User: I'm looking at UPF0235 protein EYP99_04460, an archaeal protein, as the target for a nanobody. These are the chains, with residues numbered sequentially along each one rather than by an antibody scheme.

Target sequence: MASRWLTEFDEGIFIVVNIQPGAKRSEVIGIEAWRDSLKVAVSARPIEGAANAELIALIADWAGVKRENVSFESGGKSRRKRMCIIGVSGEQIRALVEG
Starting nanobody sequence: DVQLVESGGGLVQPGGSLRLSCAASGRTSGINLMGWFRQAPGKEREFVVAIPLRGSTNDAVSLEGRFTISRDNAKNTVYLQINSLRPEDTAVYYCASDVEIYDEEDDDTHFEDYWGQGTLVTVSS

How does the starting design sit on the target?

Expert: It binds mostly through its long CDR3, with help from CDR1, CDR2 and the framework. The structures and effects here are all computed, not measured: each reported effect rests on how a structure prediction model scores the interface.

The modelled interface has two regions. In the first, the binder's Phe37, Phe47, Ala50 and Ala96 surround the target's Trp34, while Leu33 lies against target Arg35. Asp98 touches both of those target residues and forms a salt bridge with Arg35, as does Asp113. The second region is strongly charged. The binder's Asp103, Asp106, Asp107 and Asp108 form salt bridges among the target's Arg45, Lys77 and Arg79. Nearby, Thr109 pairs backbone to backbone with target Lys77 and Arg79 and hydrogen-bonds to Ser78. His110 rests on Arg79, and Phe111 on Arg80.

User: Take two CDR3 substitutions made together in that parent sequence: Glu105 to Pro and Asp113 to Tyr. What do they do?

Expert: Together, Glu105 to Pro and Asp113 to Tyr are expected to reduce affinity, so the parent sequence stays as it is. Glu105 has no lasting contact with the target to lose, but Asp113 has its salt bridge with target Arg35. Neither replacement is placed confidently, so their new contacts can't be read. Tyrosine carries no negative charge to offer Arg35, which may explain the loss, though the pair doesn't separate the two effects.

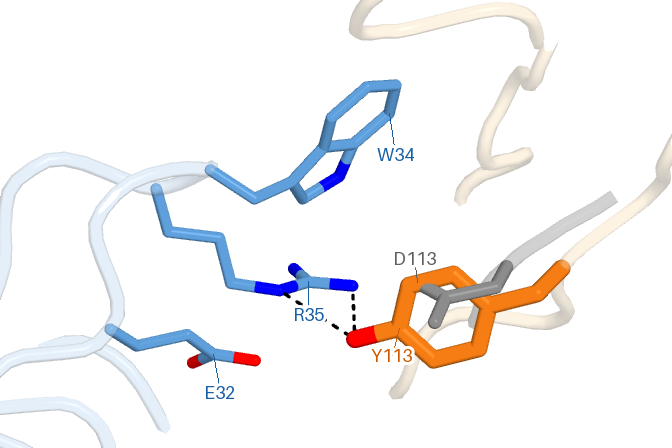
Asp113 to Tyr in the binder, with the old side chain in gray, the new one in orange, and target residues Glu32, Trp34 and Arg35 in blue. In every panel, a dashed line is a polar contact in that particular model; the text follows the consensus of the predictions, so the two can differ.

User: Next, Ser97 to Lys with Asp106 to Thr, again both in CDR3 and both in the starting sequence?

Expert: Ser97 to Lys plus Asp106 to Thr is predicted to leave affinity about the same, and the parent sequence doesn't change. Residue 97 only grazes target Trp34, as serine or as lysine. Thr106 still lies against Pro46 but gives up the salt bridges that Asp106 makes with target Arg45 and Arg79. Elsewhere, the binder's Phe47 reaches target Ala33, Asp113 touches Trp34, and the backbone of Asp59 hydrogen-bonds to Arg4. Those gains may offset the lost charge pairing, but the design can't show what either substitution does alone.

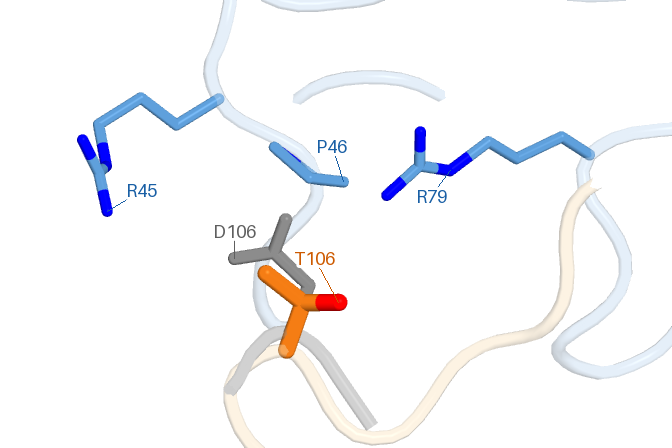
Asp106 to Thr in the binder, shown with target residues Arg45, Pro46 and Arg79.

User: What about CDR2? Suppose Pro52 becomes His in the starting sequence.

Expert: Pro52 to His should make little difference to affinity, according to the prediction, so the starting sequence remains the parent. Neither the proline nor the histidine holds a lasting contact with the target. The one recorded change is elsewhere: the binder's Thr109 loses its hydrogen bond to target Ser78. A side chain with so little to do at the interface probably has little influence on binding.

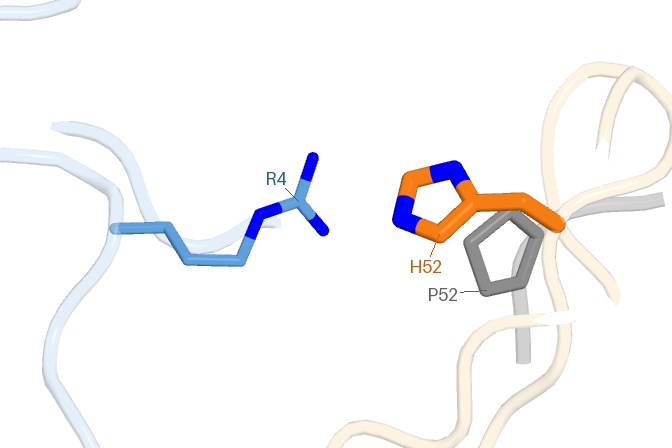
Pro52 to His in the binder, shown near target residue Arg4.

User: Back to CDR3, with Asp98 to Leu and His110 to Asn combined?

Expert: Asp98 to Leu with His110 to Asn is expected to enhance affinity, and this design becomes the new parent sequence. Leu98 still touches target Trp34 and Arg35, although it gives up Asp98's salt bridge with Arg35. Asn110 keeps His110's contact with Arg79. Around them, the binder's Phe47 gains contact with Ala33, and the backbone of Phe111 hydrogen-bonds to Arg35. Thr109 now touches Ser78 instead of hydrogen-bonding to it, and Asp107 loses its packing against Lys77.

A plausible reading is that nonpolar leucine suits the surface of Trp34, while Asp113 still supplies a negative charge to Arg35. The two substitutions arrive together, however, so neither can be given the credit.

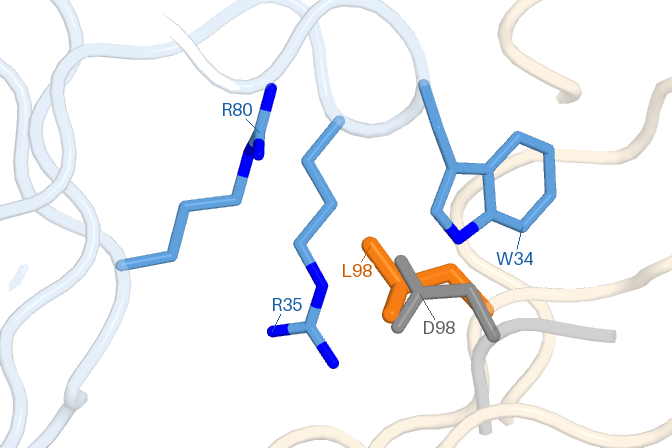
Asp98 to Leu in the binder, shown with target residues Trp34, Arg35 and Arg80.

User: Starting from that new parent sequence, what if Leu33 in CDR1 and Phe111 in CDR3 both become Ile?

Expert: The prediction for Leu33 to Ile with Phe111 to Ile is reduced affinity, so the parent sequence is kept. Leu33 touches both Trp34 and Arg35 of the target, whereas Ile33 touches only Trp34. Ile111 keeps what Phe111 has: a backbone hydrogen bond to Arg35 and contact with Arg80. The binder's Phe47 also loses Ala33, and Asp59 loses its contact with Arg4. Isoleucine is as greasy as leucine but branches differently, so shape may matter at position 33. Phe111's lost aromatic ring could contribute too.

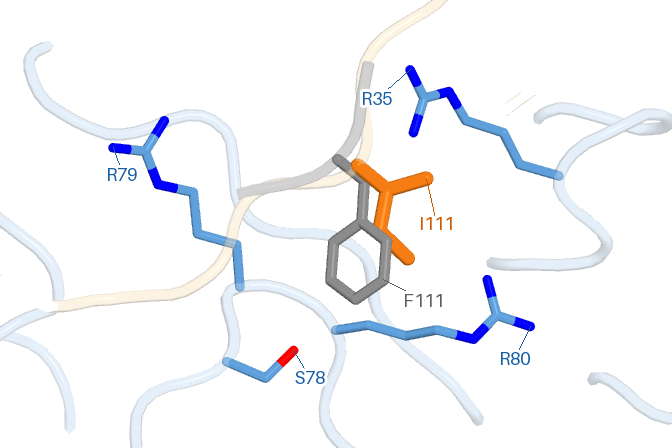
Phe111 to Ile in the binder, shown with target residues Arg35, Ser78, Arg79 and Arg80.

User: Now a single substitution in the same parent: Asp106 to Glu, in CDR3.

Expert: Asp106 to Glu is expected to enhance affinity, and it is carried forward into the parent sequence. Glu106 keeps the salt bridge with target Arg45 and the contact with Pro46, but loses the salt bridge with Arg79. On a count of contacts alone, that looks like a step down, so the contacts don't fully explain the gain. Glutamate has the same charge on a longer side chain, which perhaps suits Arg45 better. Arg79 still has the binder's Asp103 and Asp108 as acidic partners.

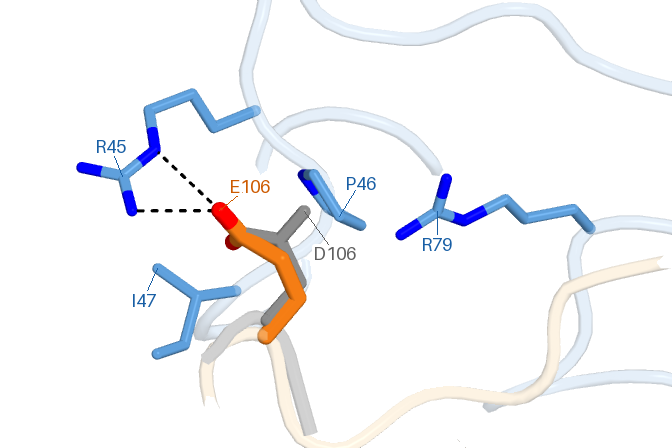
Asp106 to Glu in the binder, shown with target residues Arg45, Pro46, Ile47 and Arg79.

User: With Glu106 in place, what does Asn110 to Arg do in CDR3?

Expert: Asn110 to Arg is predicted to reduce affinity by a large margin, leaving the parent sequence unchanged. Both side chains lie against target Arg79. Arginine, though, brings a positive charge up to another positive charge, and that repulsion is a likely cause. There are local gains: Glu106 touches Ile47, Asp107 touches Lys77, and Thr109 hydrogen-bonds to Ser78. Against them, Leu33 loses Arg35, Val61 loses Asp36 and Ser62 loses Met1.

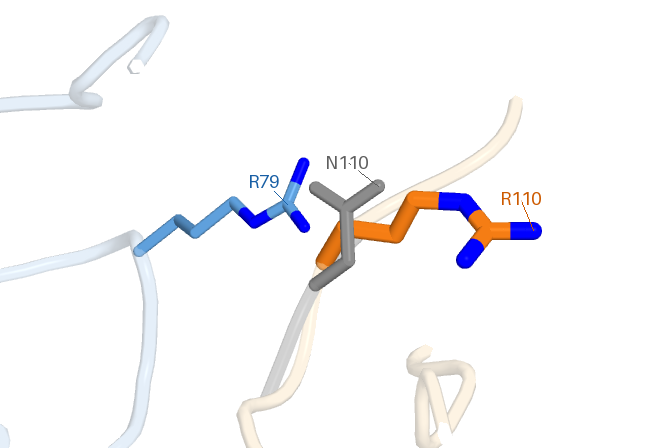
Asn110 to Arg in the binder, shown with target residue Arg79.

User: Keep Asn110, then, and change its near neighbor in CDR3, Asp108 to Gln?

Expert: For Asp108 to Gln, a large drop in affinity is expected, and the parent sequence stays. Asp108 touches Pro46 and Arg79 on the target and forms a salt bridge with Arg79. Gln108 makes a hydrogen bond to the backbone of Pro46 and touches Pro46 and Lys77, but has no charge with which to replace the salt bridge. Asn110 does gain a hydrogen bond to Arg79, and Asp107 gains contact with Lys77. Farther away, Leu33 loses Arg35, and Asp59 loses its contact and salt bridge with Arg4. Polarity without charge seems a poor substitute here.

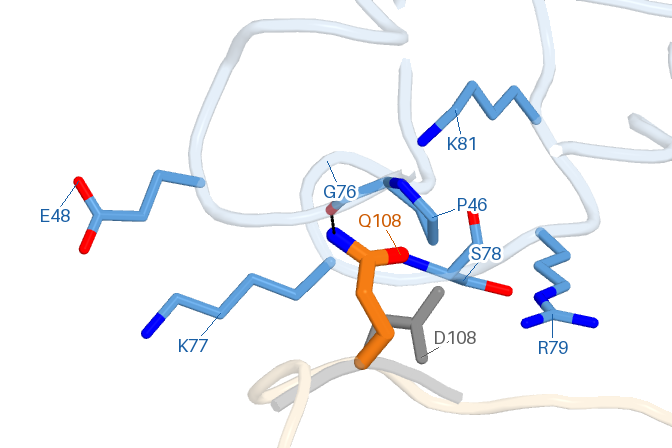
Asp108 to Gln in the binder, shown with target residues Pro46, Glu48, Gly76, Lys77, Ser78, Arg79 and Lys81.

User: And Glu105 to Leu, in the same loop of the same parent?

Expert: Glu105 to Leu is expected to leave affinity roughly where it is, so nothing is carried forward. Glu105 has only a marginal contact with target Arg45, and Leu105 has no lasting one. Ser62 also loses its contact with Met1. The side chain at 105 seems too loosely engaged for its charge to count for much.

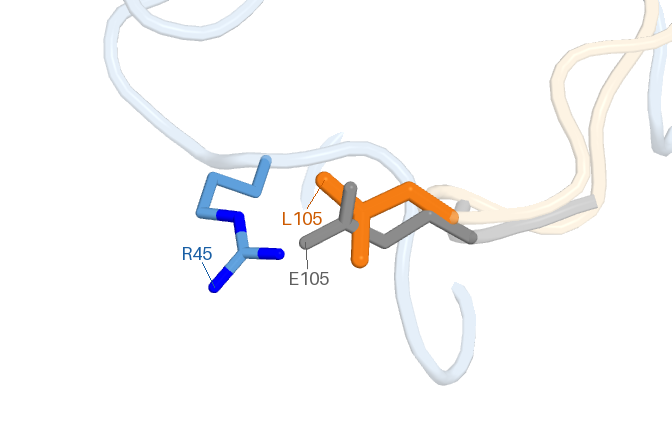
Glu105 to Leu in the binder, shown with target residue Arg45.

User: Return to position 108 in the parent sequence. How does Asp108 to Val compare?

Expert: Asp108 to Val is also predicted to reduce affinity, and the parent sequence is retained. Val108 touches target Ser78, in place of Asp108's contacts with Pro46 and Arg79 and its salt bridge with Arg79. Asp103 loses its own salt bridge with Arg79 as well, while Val61 and Ser62 lose Asp36 and Met1. Asp107 gains contact with Lys77, and Asn110 a hydrogen bond to Arg79, but these don't appear to compensate. An uncharged, nonpolar side chain can't pair with Arg79, which probably accounts for much of the loss.

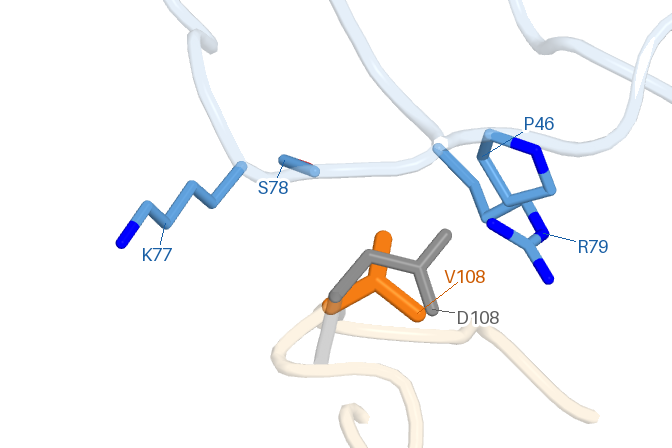
Asp108 to Val in the binder, shown with target residues Pro46, Lys77, Ser78 and Arg79.

User: What about a replacement closer in size, Asp108 to Asn?

Expert: Asp108 to Asn is expected to reduce affinity greatly, so aspartate remains in the parent sequence. Asn108 isn't confidently placed, so its contacts can't be described. Because asparagine nearly matches aspartate in size but lacks its charge, the result suggests that the negative charge facing target Arg79 matters.

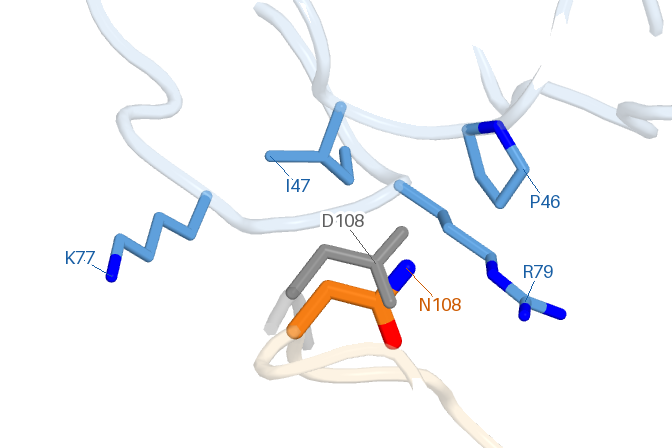
Asp108 to Asn in the binder, shown with target residues Pro46, Ile47, Lys77 and Arg79.

User: Over in CDR1, how does the parent sequence respond to Leu33 to Phe?

Expert: Affinity is expected to fall with Leu33 to Phe, and the parent sequence is unchanged. Phe33 keeps contact with target Trp34 but loses Arg35, which Leu33 also touches. Val61 and Ser62 lose their contacts with Asp36 and Met1. An aromatic ring might seem a natural neighbor for a tryptophan, but phenylalanine is bulkier than leucine and may fit less well here.

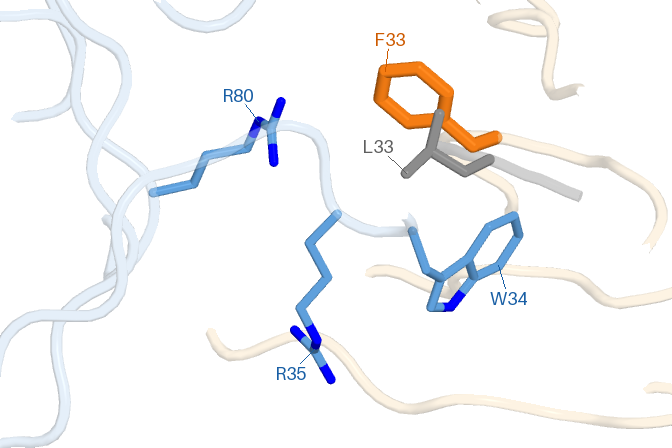
Leu33 to Phe in the binder, shown with target residues Trp34, Arg35 and Arg80.

User: Then Asp113 to Glu, which keeps the charge near the end of CDR3?

Expert: Asp113 to Glu is predicted to cost a great deal of affinity, so the parent sequence keeps aspartate. Glu113 retains the salt bridge with target Arg35 and touches Trp34, but loses Asp113's hydrogen bond to Trp34. Leu33 also loses Arg35, Ser62 loses Met1, and Phe111 loses its backbone hydrogen bond to Arg35. Charge alone is evidently not enough in the model; the longer side chain may disturb a close fit.

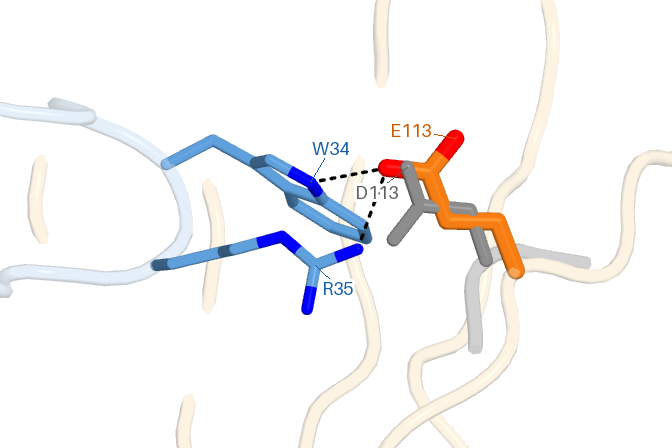
Asp113 to Glu in the binder, shown with target residues Trp34 and Arg35.

User: Consider two aromatic substitutions at once in the parent sequence, Asp108 to Tyr and Asp113 to Phe.

Expert: Asp108 to Tyr with Asp113 to Phe is expected to reduce affinity strongly, and neither is carried forward. The parent's aspartates form salt bridges with target Arg79 and Arg35 respectively. Neither aromatic side chain has a reliable position, so no new contacts can be claimed. Both replacements remove a negative charge that faces an arginine, a likely reason for the loss, though their shares can't be divided.

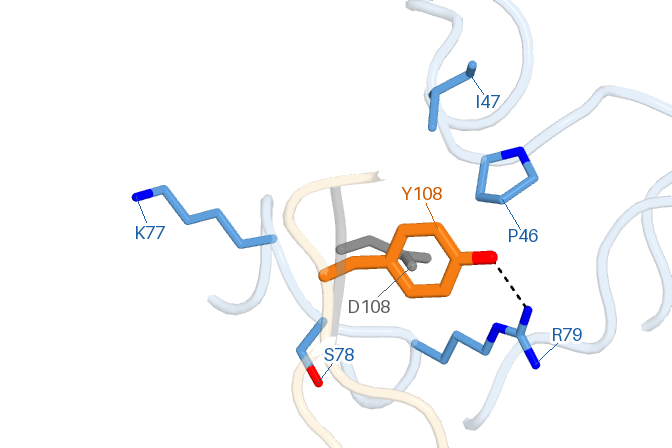
Asp108 to Tyr in the binder, shown with target residues Pro46, Ile47, Lys77, Ser78 and Arg79.

User: How about Ala96 to Ser and Asn110 to His, both in CDR3, from the same parent?

Expert: Ala96 to Ser plus Asn110 to His is predicted to reduce affinity by a wide margin, and the parent sequence stands. Oddly, the direct contacts survive: Ser96 still meets target Trp34, and His110 still meets Arg79. The losses are elsewhere, with Leu33 leaving Arg35, Phe47 leaving Ala33 and Val61 leaving Asp36. Serine's polarity may be less welcome beside Trp34, but the contacts don't settle the matter, and the pair leaves the blame unassigned.

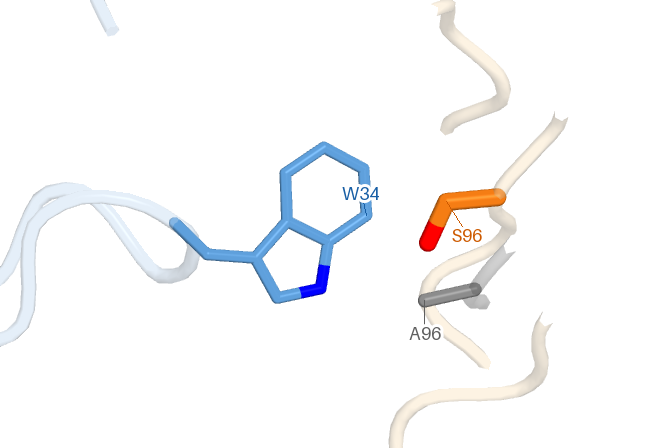
Ala96 to Ser in the binder, shown with target residue Trp34.

User: Position 106 now holds glutamate. What does Glu106 to Thr do on its own?

Expert: Glu106 to Thr is expected to reduce affinity, so glutamate stays in the parent sequence. Thr106 still touches Pro46 and hydrogen-bonds to target Arg79, but loses Glu106's salt bridge with Arg45. Asp107 gains contact with Lys77, while Val61 and Ser62 lose Asp36 and Met1. The missing negative charge opposite Arg45 is the simplest explanation.

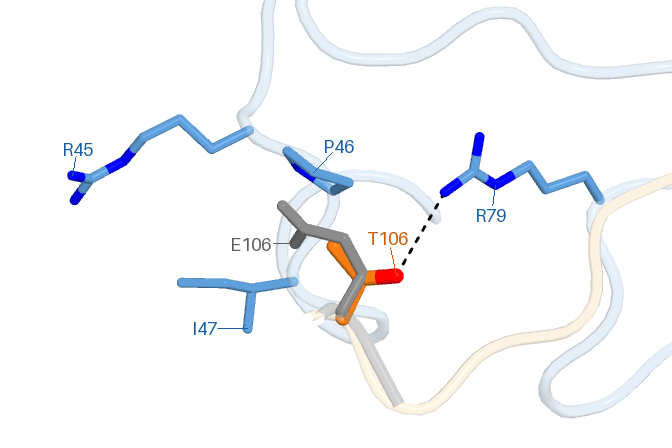
Glu106 to Thr in the binder, shown with target residues Arg45, Pro46, Ile47 and Arg79.

User: If a longer acid is used at 106, what about Asp108 to Glu?

Expert: Asp108 to Glu is predicted to lower affinity sharply, and the parent sequence is kept. Glu108 isn't placed with confidence, so there is no dependable picture of its contacts. It has the same charge as Asp108, so charge can't be the whole story at this position. The extra length is the likely problem.

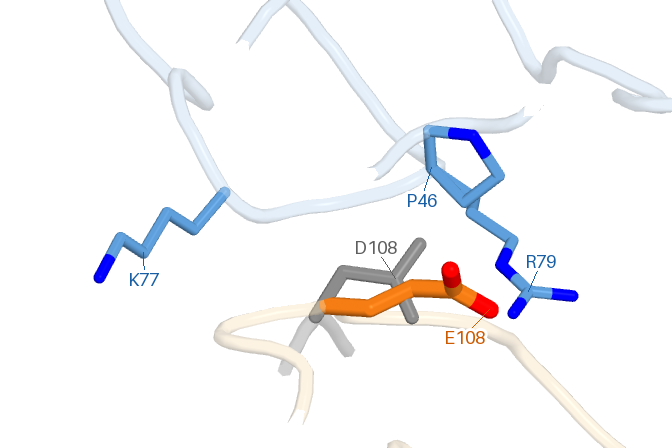
Asp108 to Glu in the binder, with the variant laid onto the earlier design's pose, near target residues Pro46, Lys77 and Arg79.

User: And Ala96 to Val in CDR3, by itself in the parent sequence?

Expert: Ala96 to Val is expected to enhance affinity, and it joins the parent sequence. Like Ala96, Val96 lies against target Trp34, but it is a larger nonpolar side chain and may cover more of the tryptophan. The gain is predicted even though Asp59 loses its contact and salt bridge with Arg4, and Val61 loses Asp36.

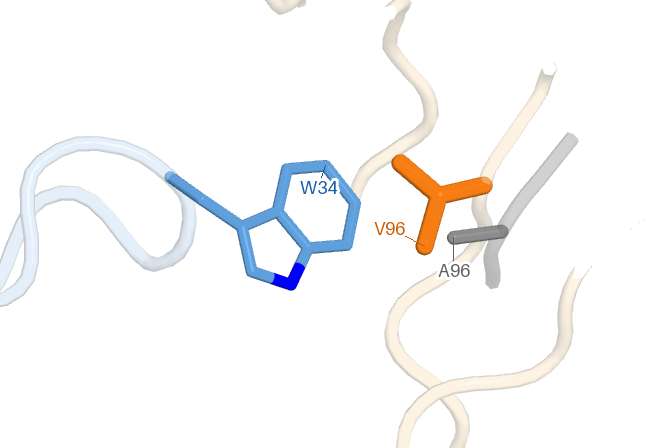
Ala96 to Val in the binder, shown with target residue Trp34.

User: Which design is the overall best, then?

Expert: It is this last one, which carries Ala96 to Val, Asp98 to Leu, Asp106 to Glu and His110 to Asn. Its affinity is predicted to be far better than the starting design's, with moderate confidence in the modelled interface. Whether it truly binds is unknown.

Final nanobody sequence: DVQLVESGGGLVQPGGSLRLSCAASGRTSGINLMGWFRQAPGKEREFVVAIPLRGSTNDAVSLEGRFTISRDNAKNTVYLQINSLRPEDTAVYYCVSLVEIYDEEEDDTNFEDYWGQGTLVTVSS

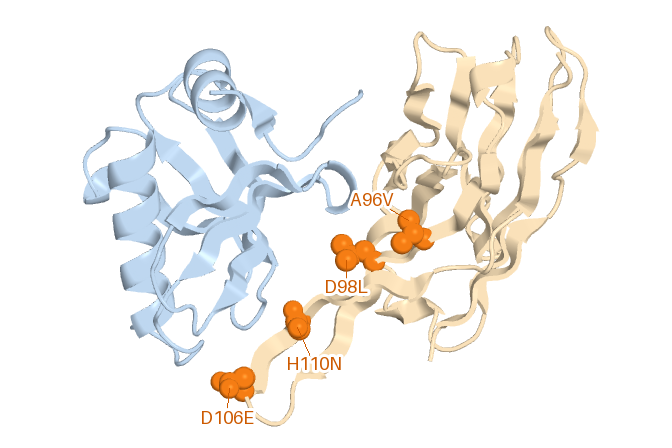
The whole final complex, with the target in pale blue, the binder in pale orange, and the side chains that differ from the start as orange spheres.

User: So what does this target want from a binder?

Expert: The predictions favor a nonpolar cluster around target Trp34 beside precisely sized acids facing the target's basic residues.

Around Trp34, they favor leucine at binder position 33, where phenylalanine alone is worse and isoleucine is worse as part of a pair. At 96 they favor valine over alanine; serine appears only in a poor pair, so its own effect is uncertain. Leu98 fits this cluster too, but its benefit was never separated from that of Asn110. Phe37, Phe47 and Ala50 also line Trp34, though no substitution tests them.

On the charged side, position 108 calls for aspartate specifically. Glutamine, asparagine, valine and glutamate are each worse there, which points to both charge and short length. Position 113 likewise favors aspartate: glutamate is much worse, and the aromatic replacements do poorly, though only in pairs. Position 106 differs, with glutamate favored over both aspartate and threonine, opposite Arg45. Asp103 and Asp107 pair with Arg79 and Lys77, but remain untested.

At 110, near Arg79, the thing to avoid is an added positive charge such as arginine. Asparagine is the residue retained, although its advantage over histidine is never isolated. Positions 52 and 105 look more forgiving, since histidine at 52 and leucine at 105 change little. The broader lesson is to match size as well as charge: an acid that is one carbon longer is predicted to help at one position and do serious harm at another.